Scientist: How does an antibody grip a largely helical surface where exposed aromatic rings lie among lysines and glutamates? It has to cover greasy patches without stranding charges. The target is a C-type cytochrome from Campylobacterota: MVLAQSSFITQMEYSSLLYKNPRGIGCNKCHGDKGEGKLIAKYKETKKVKDGEKYIVIKLKKELRAPAIDKLSYAEFYKALNTNIQGMPKYYLTEKEIKALFFYLQQINMEK

The starting antibody Fv is: VH: EVQLQQSGAELVKPGASVKLSCTASGFTITDKEMHWVKQRPEQGLEWIGRIYLKYGEIKYDPKFQGKATITADTSSNSAYLQLSSLTSEDTAVYYCSRADKYGALDYWGQGTLVTVSA VL: DIQMTQSPSSLSASLGGKVTITCKASQDLFNFLAWYQHKPGKGPRLLIHYAKLLAPGIPSRFSGSGSGRDYSFSISNLEPEDIATYYCLQADDYYTFGGGTKLEIK

The two are predicted to dock like this:
């Protein structure tokens, strides 16, 4: 019951906690602490290709990147969270929670 | 440079319909919400509705349901406002505008005067 | 659906002075509130968006504050060019303008 006394936390504190735990994997784990996007994973994919009468094994370098979300409009942000996007978890967030997440991204990126 | 160029003034008779245009330059209208706003003489601003082509969304203030029809055309990069069954209450300046990141109307057309007169 | 009450409907102030205009919403706007300046013969000019943020190119003598249902807009160091009508706009799904505030400078 960490947030049982919401009257004692600011909107920014609430929004920050929600960004890190939106009842699922935190937005920051893929999109970065400020929504800047980041490299999630590097991996190698193995393929067999034919070379004469034999197959050879080659390794291809692959990257998985999450896009920046700090410049999205609210309309884009809302739609992204309410549509199925390949590689992104589906969250079941209220409109108020989506507005809180958007607020966090505006505040954390305007400080400078 | 972002600009919204609206069609010229209209003088129309009661009971007729009129279609106003708003042509965007400096951005693609599919990427932004396009809004329409009404101002009668000596009155305040009234929101009519919006279209957001990217998501197939059209919304109207309930007061304009049945009066206003908002459409858009990507090939001409233009939004349109059609007003039907015109009365003297429809005499006004009509503005088109686009929404910014926060939903605020950041760029506005010059306005189109519609005069409904017998 | 959302009702906006803008106060006052008109006001008069001296050059170099400060004025404050308020808007009260019938429900929480989550900072989706903007302020506009409107002069006859011109389209409205966005001054403040997201309740508190200056629009590009707007001088810092314009400011916005508030949260929830209660929002305020202020102009400091009043100049002759500030003679205009000012509107708040709630920009959450269905849009609603406030009734406007006509500013005169003596």
């Amino acid at each position: 019951m960490v947030l049982a006394q919401s009257s004692f936390i600011t909107q920014m504190e609430y929004s920050s906690l929600l960004y890190k735990n939106p009842r699922g994997i935190g937005c920051n784990k893929c999109h970065g602490d400020k929504g800047e996007g980041k490299l999630i994973a590097k991996y190698k994919e193995t393929k067999k290709v034919k070379d004469g009468e034999k197959y050879i094994v080659i390794k291809l370098k692959k990257e998985l990147r999450a896009p920046a979300i700090d410049k999205l409009s609210y309309a884009e942000f809302y739609k992204a969270l309410n549509t199925n996007i390949q590689g992104m978890p589906k969250y079941y967030l209220t409109e108020k929670e989506i507005k809180a997440l958007f607020f966090y991204l505006q505040q954390i990126n305007m400080e400078k | 440079e972002v600009q919204l160029q609206q069609s010229g003034a209209e003088l129309v008779k009661p009971g007729a319909s009129v279609k106003l245009s708003c042509t965007a330059s400096g951005f693609t209208i599919t990427d932004k919400e396009m809004h329409w706003v009404k101002q009668r003489p000596e009155q305040g601003l009234e929101w009519i509705g919006r279209i957001y082509l990217k998501y197939g969304e059209i919304k109207y203030d309930p007061k304009f349901q049945g009066k206003a029809t908002i459409t858009a055309d990507t090939s001409s990069n233009s939004a349109y406002l059609q007003l039907s069954s015109l009365t003297s209450e429809d005499t006004a300046v009509y503005y088109c505008s686009r929404a910014d990141k926060y939903g605020a109307l950041d760029y506005w057309g010059q306005g189109t005067l519609v005069t409904v007169s017998a | 659906d959302i009702q906006m009450t803008q106060s006052p409907s008109s006001l008069s102030a001296s050059l170099g002075g400060k004025v404050t205009i308020t808007c009260k919403a019938s429900q929480d706007l989550f900072n989706f509130l903007a302020w506009y300046q409107h002069k006859p013969g011109k389209g409205p000019r966005l001054l403040i968006h997201y309740a508190k943020l200056l629009a590009p190119g707007i001088p810092s003598r314009f400011s916005g504050s508030g949260s929830g249902r209660d929002y305020s807009f202020s102009i400091s160091n009043l100049e002759p060019e500030d003679i205009a009508t000012y509107y708040c706009l709630q920009a959450d799904d269905y849009y609603t303008f406030g009734g406007g505030t006509k500013l005169e400078i003596k």

Colleague: All structures and outcomes here come from computation rather than measurement. Numbering runs sequentially along each chain. Antibody residues are labelled heavy-chain or light-chain, and unlabelled ones belong to the target.

Scientist: The first trial is heavy-chain Y55E, in CDR-H2. What does it do?

Colleague: The tyrosine lies against E76 and K79. Replacing it is predicted to impair binding severely, and no reliable pose emerges. Glutamate gives up the ring's broad surface and may be repelled by E76.

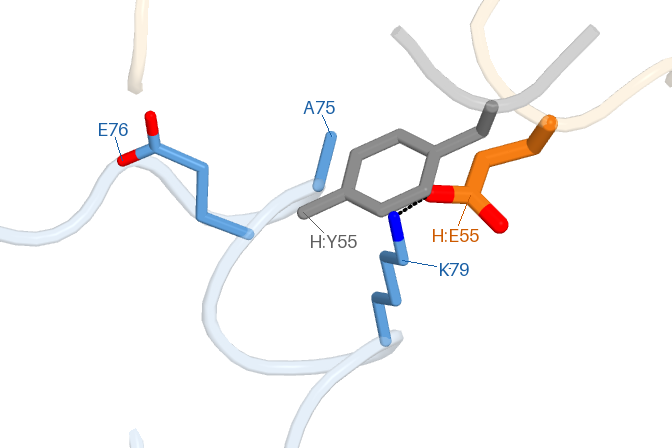
Heavy-chain Y55E near A75, E76 and K79, with the old side chain gray, the new one orange and target residues blue. Throughout, dashed lines are the polar contacts of just the one model drawn; the discussion ignores those that don't recur across predictions.

Scientist: What about heavy-chain K54Y/K101F?

Colleague: Heavy-chain K54 forms a salt bridge with E76. Heavy-chain K101, in CDR-H3, touches K71, L72, S73 and F102, and hydrogen-bonds to Q106 and the backbones of D70 and Y74. The pair is predicted to impair binding greatly, leaving the placement uncertain. Two positive charges disappear, and either loss could matter.

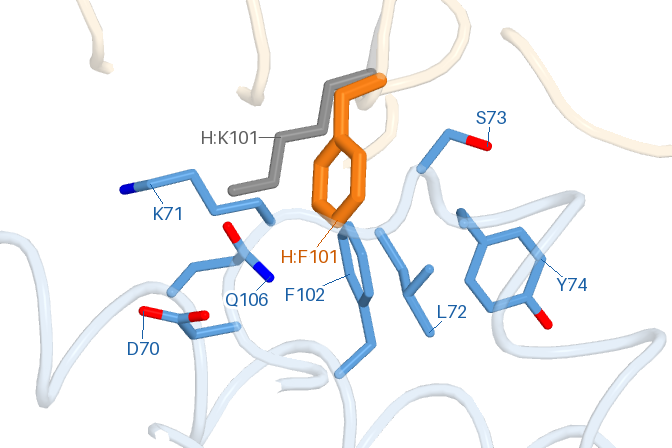
Heavy-chain K101F overlaid on the incumbent's pose, near D70 through Y74, F102 and Q106.

Scientist: And light-chain F30L, in CDR-L1?

Colleague: That ring rests on K96 and K99. Predicted binding is heavily impaired, with no dependable pose. Leucine is also hydrophobic, but probably covers the lysines' carbon chains less well than a flat ring.

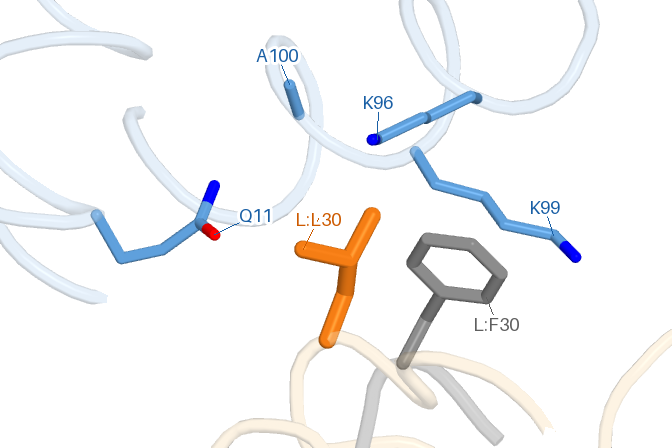
Light-chain F30L beside Q11, K96, K99 and A100.

Scientist: Suppose heavy-chain Y55R comes with light-chain L53H?

Colleague: The tyrosine covers E76 and K79, while the leucine meets M110. This is predicted to impair binding sharply, and the complex is unresolved. Arginine might be repelled by K79, and histidine might suit methionine poorly, but the effects cannot be separated.

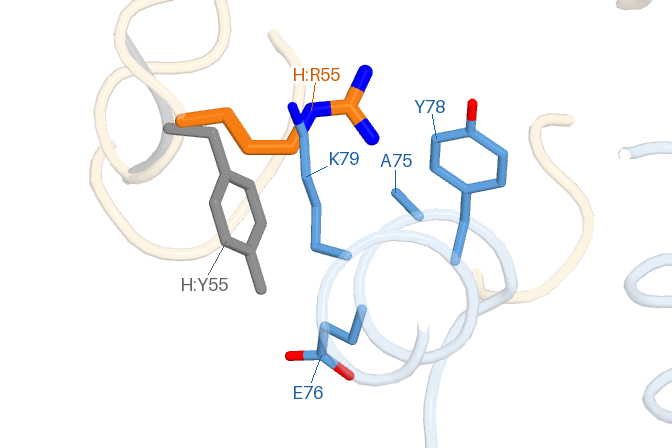
Heavy-chain Y55R overlaid on the incumbent's pose, near A75, E76, Y78 and K79.

Scientist: How about heavy-chain Y55L with light-chain Y50R?

Colleague: Besides the tyrosine over E76 and K79, this changes a CDR-L2 tyrosine lying on F102, F103 and Q106. A large impairment of binding is predicted, without a credible pose. Both rings go, and putting a charge against phenylalanines may add to the cost.

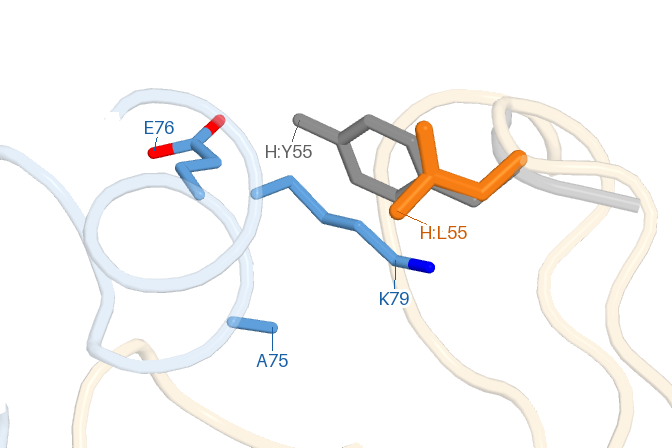
Heavy-chain Y55L overlaid on the incumbent's pose, near A75, E76 and K79.

Scientist: Does heavy-chain Y102W with light-chain Y50L change things?

Colleague: Both tyrosines contact F102 and Q106, and the light-chain one also reaches F103. Together the substitutions are predicted to impair binding markedly. No settled arrangement appears, perhaps because enlarging one side chain and shrinking its neighbour spoils their shared fit.

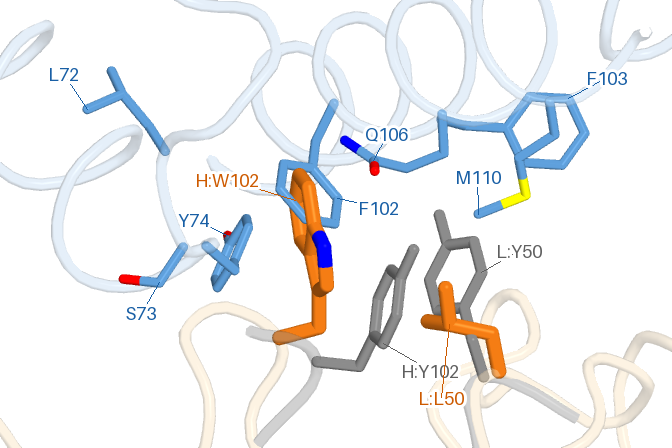
Heavy-chain Y102W and light-chain Y50L overlaid on the incumbent's pose, near Y74, F102, F103, Q106 and M110.

Scientist: What happens with light-chain F30N/D92L?

Colleague: The phenylalanine sits on K96 and K99. The aspartate, in CDR-L3, pairs with K99 but lies near the like-charged E95. Binding is predicted to be badly impaired, and the pose is indeterminate. Any relief of repulsion seems outweighed by losing the ring, the salt bridge or both.

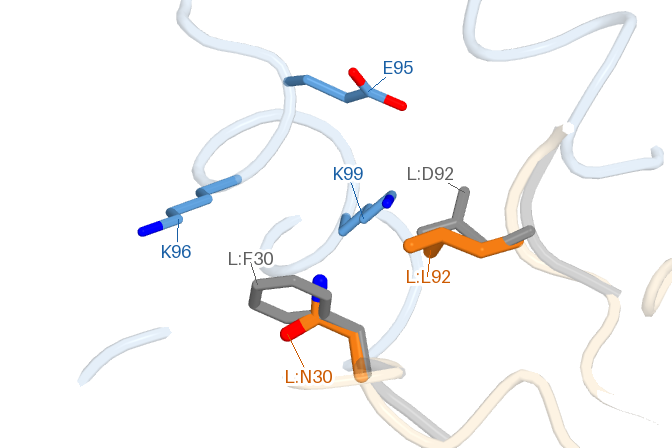
Light-chain F30N/D92L overlaid on the incumbent's pose, near E95, K96 and K99.

Scientist: And heavy-chain K101T alone?

Colleague: The lysine runs along D70 to Y74 and reaches F102 and Q106. Threonine is predicted to impair binding severely, with no trustworthy pose. A short, branched, neutral side chain presumably cannot supply the same reach and polar contacts.

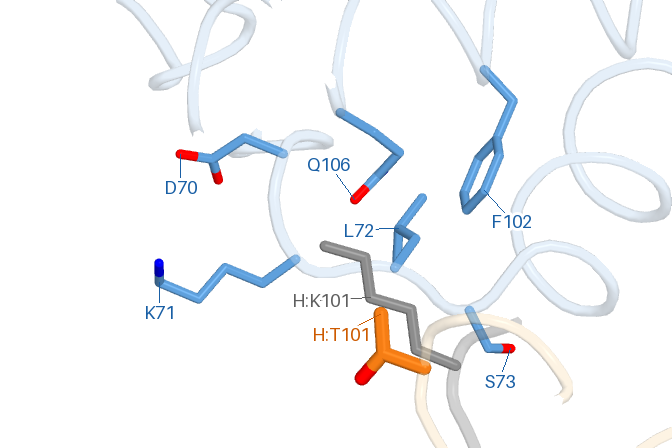
Heavy-chain K101T near D70, K71, L72, S73, F102 and Q106.

Scientist: What of light-chain F30E/F32S?

Colleague: The first ring contacts K96 and K99, the second Y74, K99 and F102. The prediction is greatly impaired binding and no clear placement. A negative charge beside the lysines apparently cannot make up for so much lost hydrophobic surface.

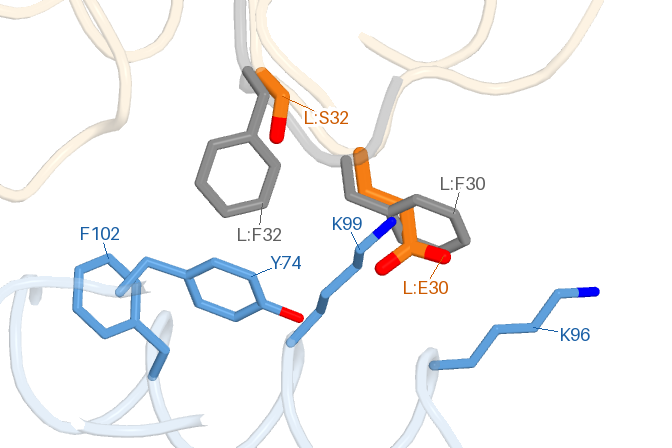
Light-chain F30E/F32S overlaid on the incumbent's pose, near Y74, K96, K99 and F102.

Scientist: What does light-chain Y50L do by itself?

Colleague: It replaces the tyrosine on F102, F103 and Q106, and is predicted to impair binding drastically. No firm pose is found, suggesting that this patch needs more than leucine offers. It could also account for the earlier pairing with heavy-chain Y102W, so the starting design remains the incumbent.

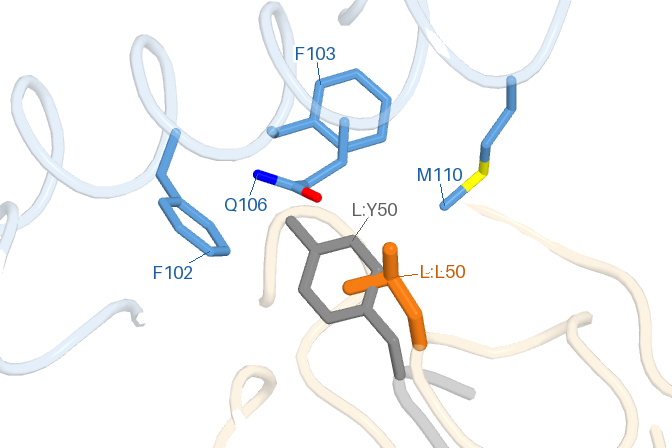
Light-chain Y50L beside F102, F103, Q106 and M110.

Scientist: And light-chain F32L?

Colleague: This phenylalanine touches Y74, K99 and F102. The substitution is predicted to improve binding and becomes the incumbent. Leucine keeps all those partners. Heavy-chain E33 now meets A75, light-chain F30 reaches Q11, and light-chain D28 makes a backbone hydrogen bond with K99. Meanwhile heavy-chain K101 loses D70, L72 and F102. A smaller hydrophobic side chain may let the loops settle more comfortably.

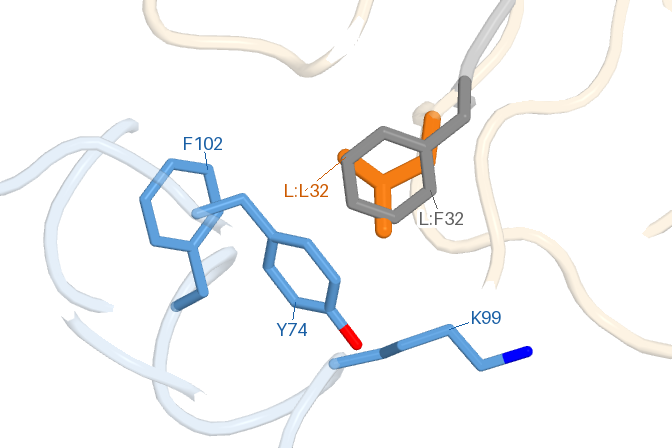
Light-chain F32L among Y74, K99 and F102.

Scientist: On that background, what about light-chain D28W?

Colleague: The aspartate has that backbone bond with K99. Predicted binding is essentially unchanged, so the incumbent stays. Tryptophan lies against Q11, Y14 and K96, and light-chain F30 gains a backbone bond with Q11. However, light-chain G68 loses its own bond with Q11, and light-chain D92 stops packing against K99. Gains and losses seem to cancel.

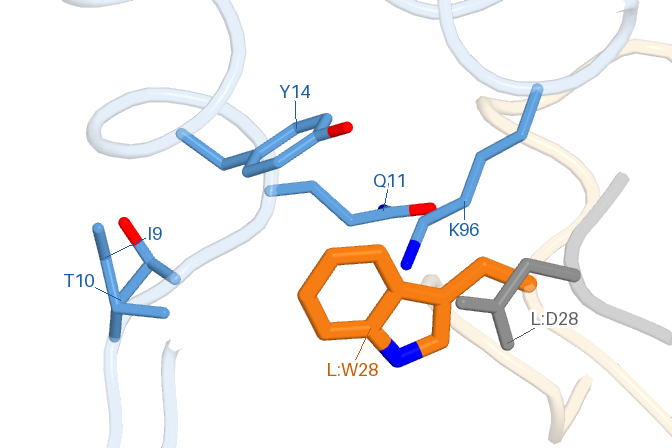
Light-chain D28W near I9, T10, Q11, Y14 and K96.

Scientist: How does light-chain Y50F fare?

Colleague: In the incumbent, the tyrosine contacts F102, Q106 and M110. Little change in binding is predicted, and the substitution is not kept. Phenylalanine trades F102 for F103, and light-chain D28 loses its bond with K99. Given the leucine result, the ring appears to matter more than the hydroxyl.

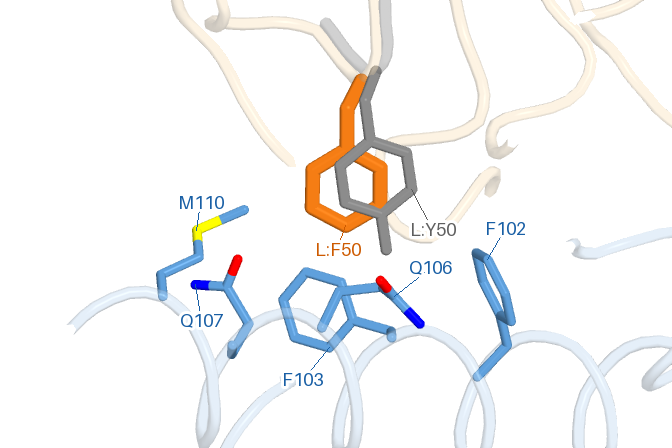
Light-chain Y50F near F102, F103, Q106, Q107 and M110.

Scientist: And heavy-chain E57W?

Colleague: The glutamate forms a salt bridge with K79. Binding is predicted to stay about level, leaving the incumbent in place. Tryptophan leans on A75 and Y78 instead, plausibly exchanging a charge pair for packing of similar value.

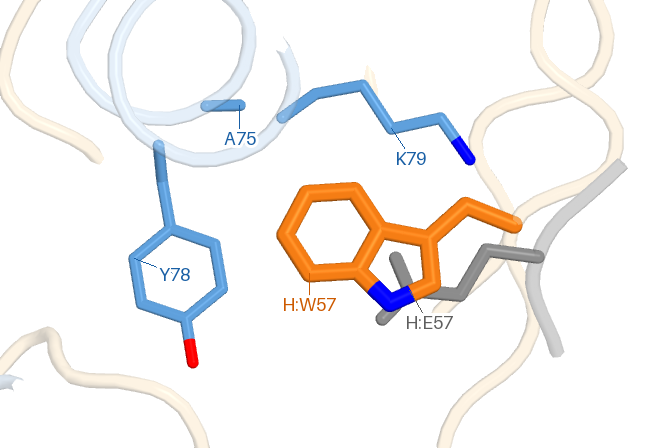
Heavy-chain E57W near A75, Y78 and K79.

Scientist: What about heavy-chain K101Q with light-chain N31I?

Colleague: The lysine now touches S73 and hydrogen-bonds to Q106 and the Y74 backbone, while the asparagine contacts F103. The combination is predicted to impair binding substantially. The antibody adopts a different pose, with glutamine only grazing K61 and isoleucine against I58. Either substitution might dislodge it.

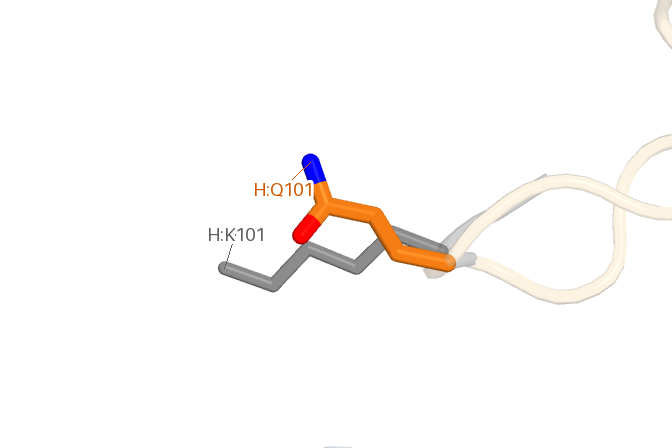
Heavy-chain K101Q, with the old binder overlaid on the new pose and no target residue close enough to draw.

Scientist: And heavy-chain K101M with light-chain Y50Q?

Colleague: The lysine engages S73, Y74 and Q106, and the tyrosine covers F102, Q106 and M110. Here the prediction is severely impaired binding, with no convincing pose. Methionine has length but no amine, and glutamine has no ring, so both are plausible causes.

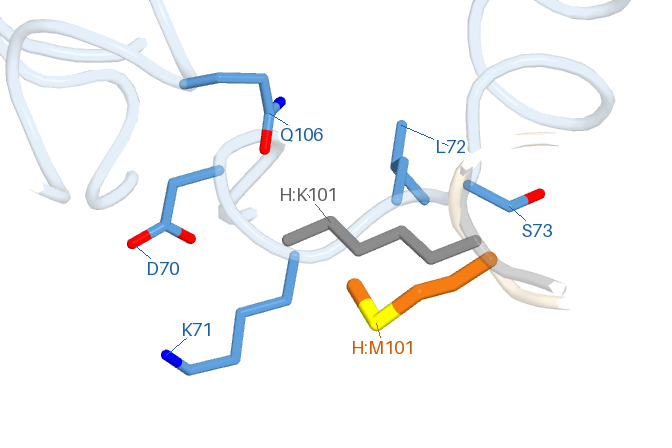
Heavy-chain K101M overlaid on the incumbent's pose, near D70 through S73 and Q106.

Scientist: What does heavy-chain G103N with light-chain D93S do?

Colleague: The glycine makes no consistent contact, and the aspartate sits near the like-charged E95. This pair is predicted to improve binding and becomes the incumbent. Asparagine rests on Y74, while serine touches Y78 and hydrogen-bonds to E95 through side-chain and backbone interactions. Light-chain D92 gains packing on E95, though light-chain L32 loses F102. Relieved repulsion and added packing may both help, but neither substitution is isolated.

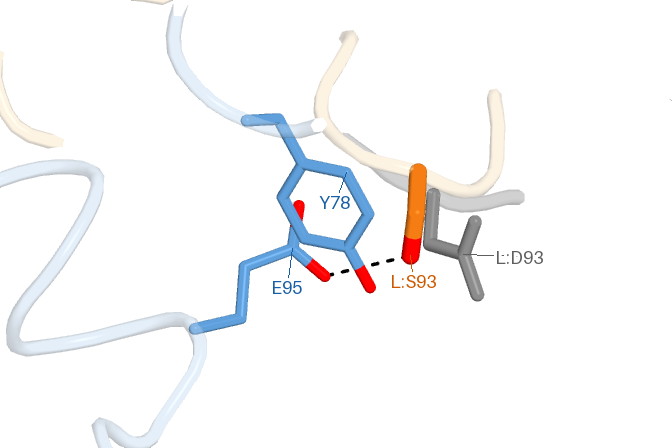
Light-chain D93S beside Y78 and E95.

Scientist: Which design comes out best overall?

Colleague: The one carrying light-chain F32L/D93S and heavy-chain G103N. Its predicted binding is greatly improved over the start, with moderate confidence in the interface. Its sequence is: VH: EVQLQQSGAELVKPGASVKLSCTASGFTITDKEMHWVKQRPEQGLEWIGRIYLKYGEIKYDPKFQGKATITADTSSNSAYLQLSSLTSEDTAVYYCSRADKYNALDYWGQGTLVTVSA VL: DIQMTQSPSSLSASLGGKVTITCKASQDLFNLLAWYQHKPGKGPRLLIHYAKLLAPGIPSRFSGSGSGRDYSFSISNLEPEDIATYYCLQADSYYTFGGGTKLEIK

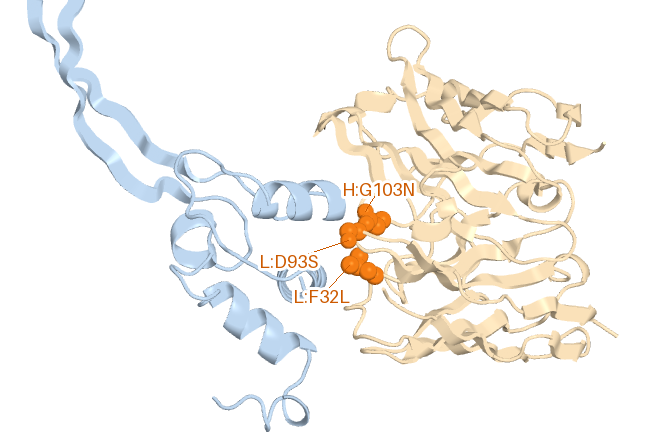
The final complex, with the target pale blue, the binder pale orange and side chains that differ from the start as orange spheres.

Scientist: So what does this target want from a binder?

Colleague: The predictions favor aromatic rings at light-chain 30 over K96 and K99, light-chain 50 over the F102 and Q106 patch, and heavy-chain 55 against K79. They favor a long, positive lysine at heavy-chain 101 near S73, Y74 and Q106, and leucine over phenylalanine at light-chain 32. Small, neutral polar residues suit light-chain 93 beside E95 and heavy-chain 103 beside Y74, at least together.

Heavy-chain K54 and Y102 and light-chain D92 also hold contacts throughout the best designs, although none is tested alone. Tryptophan is tolerated at light-chain 28 and heavy-chain 57 without clear gain. The predictions argue against removing those three favored rings, shortening or neutralizing heavy-chain K101, and, more tentatively, crowding E95 with negative charge.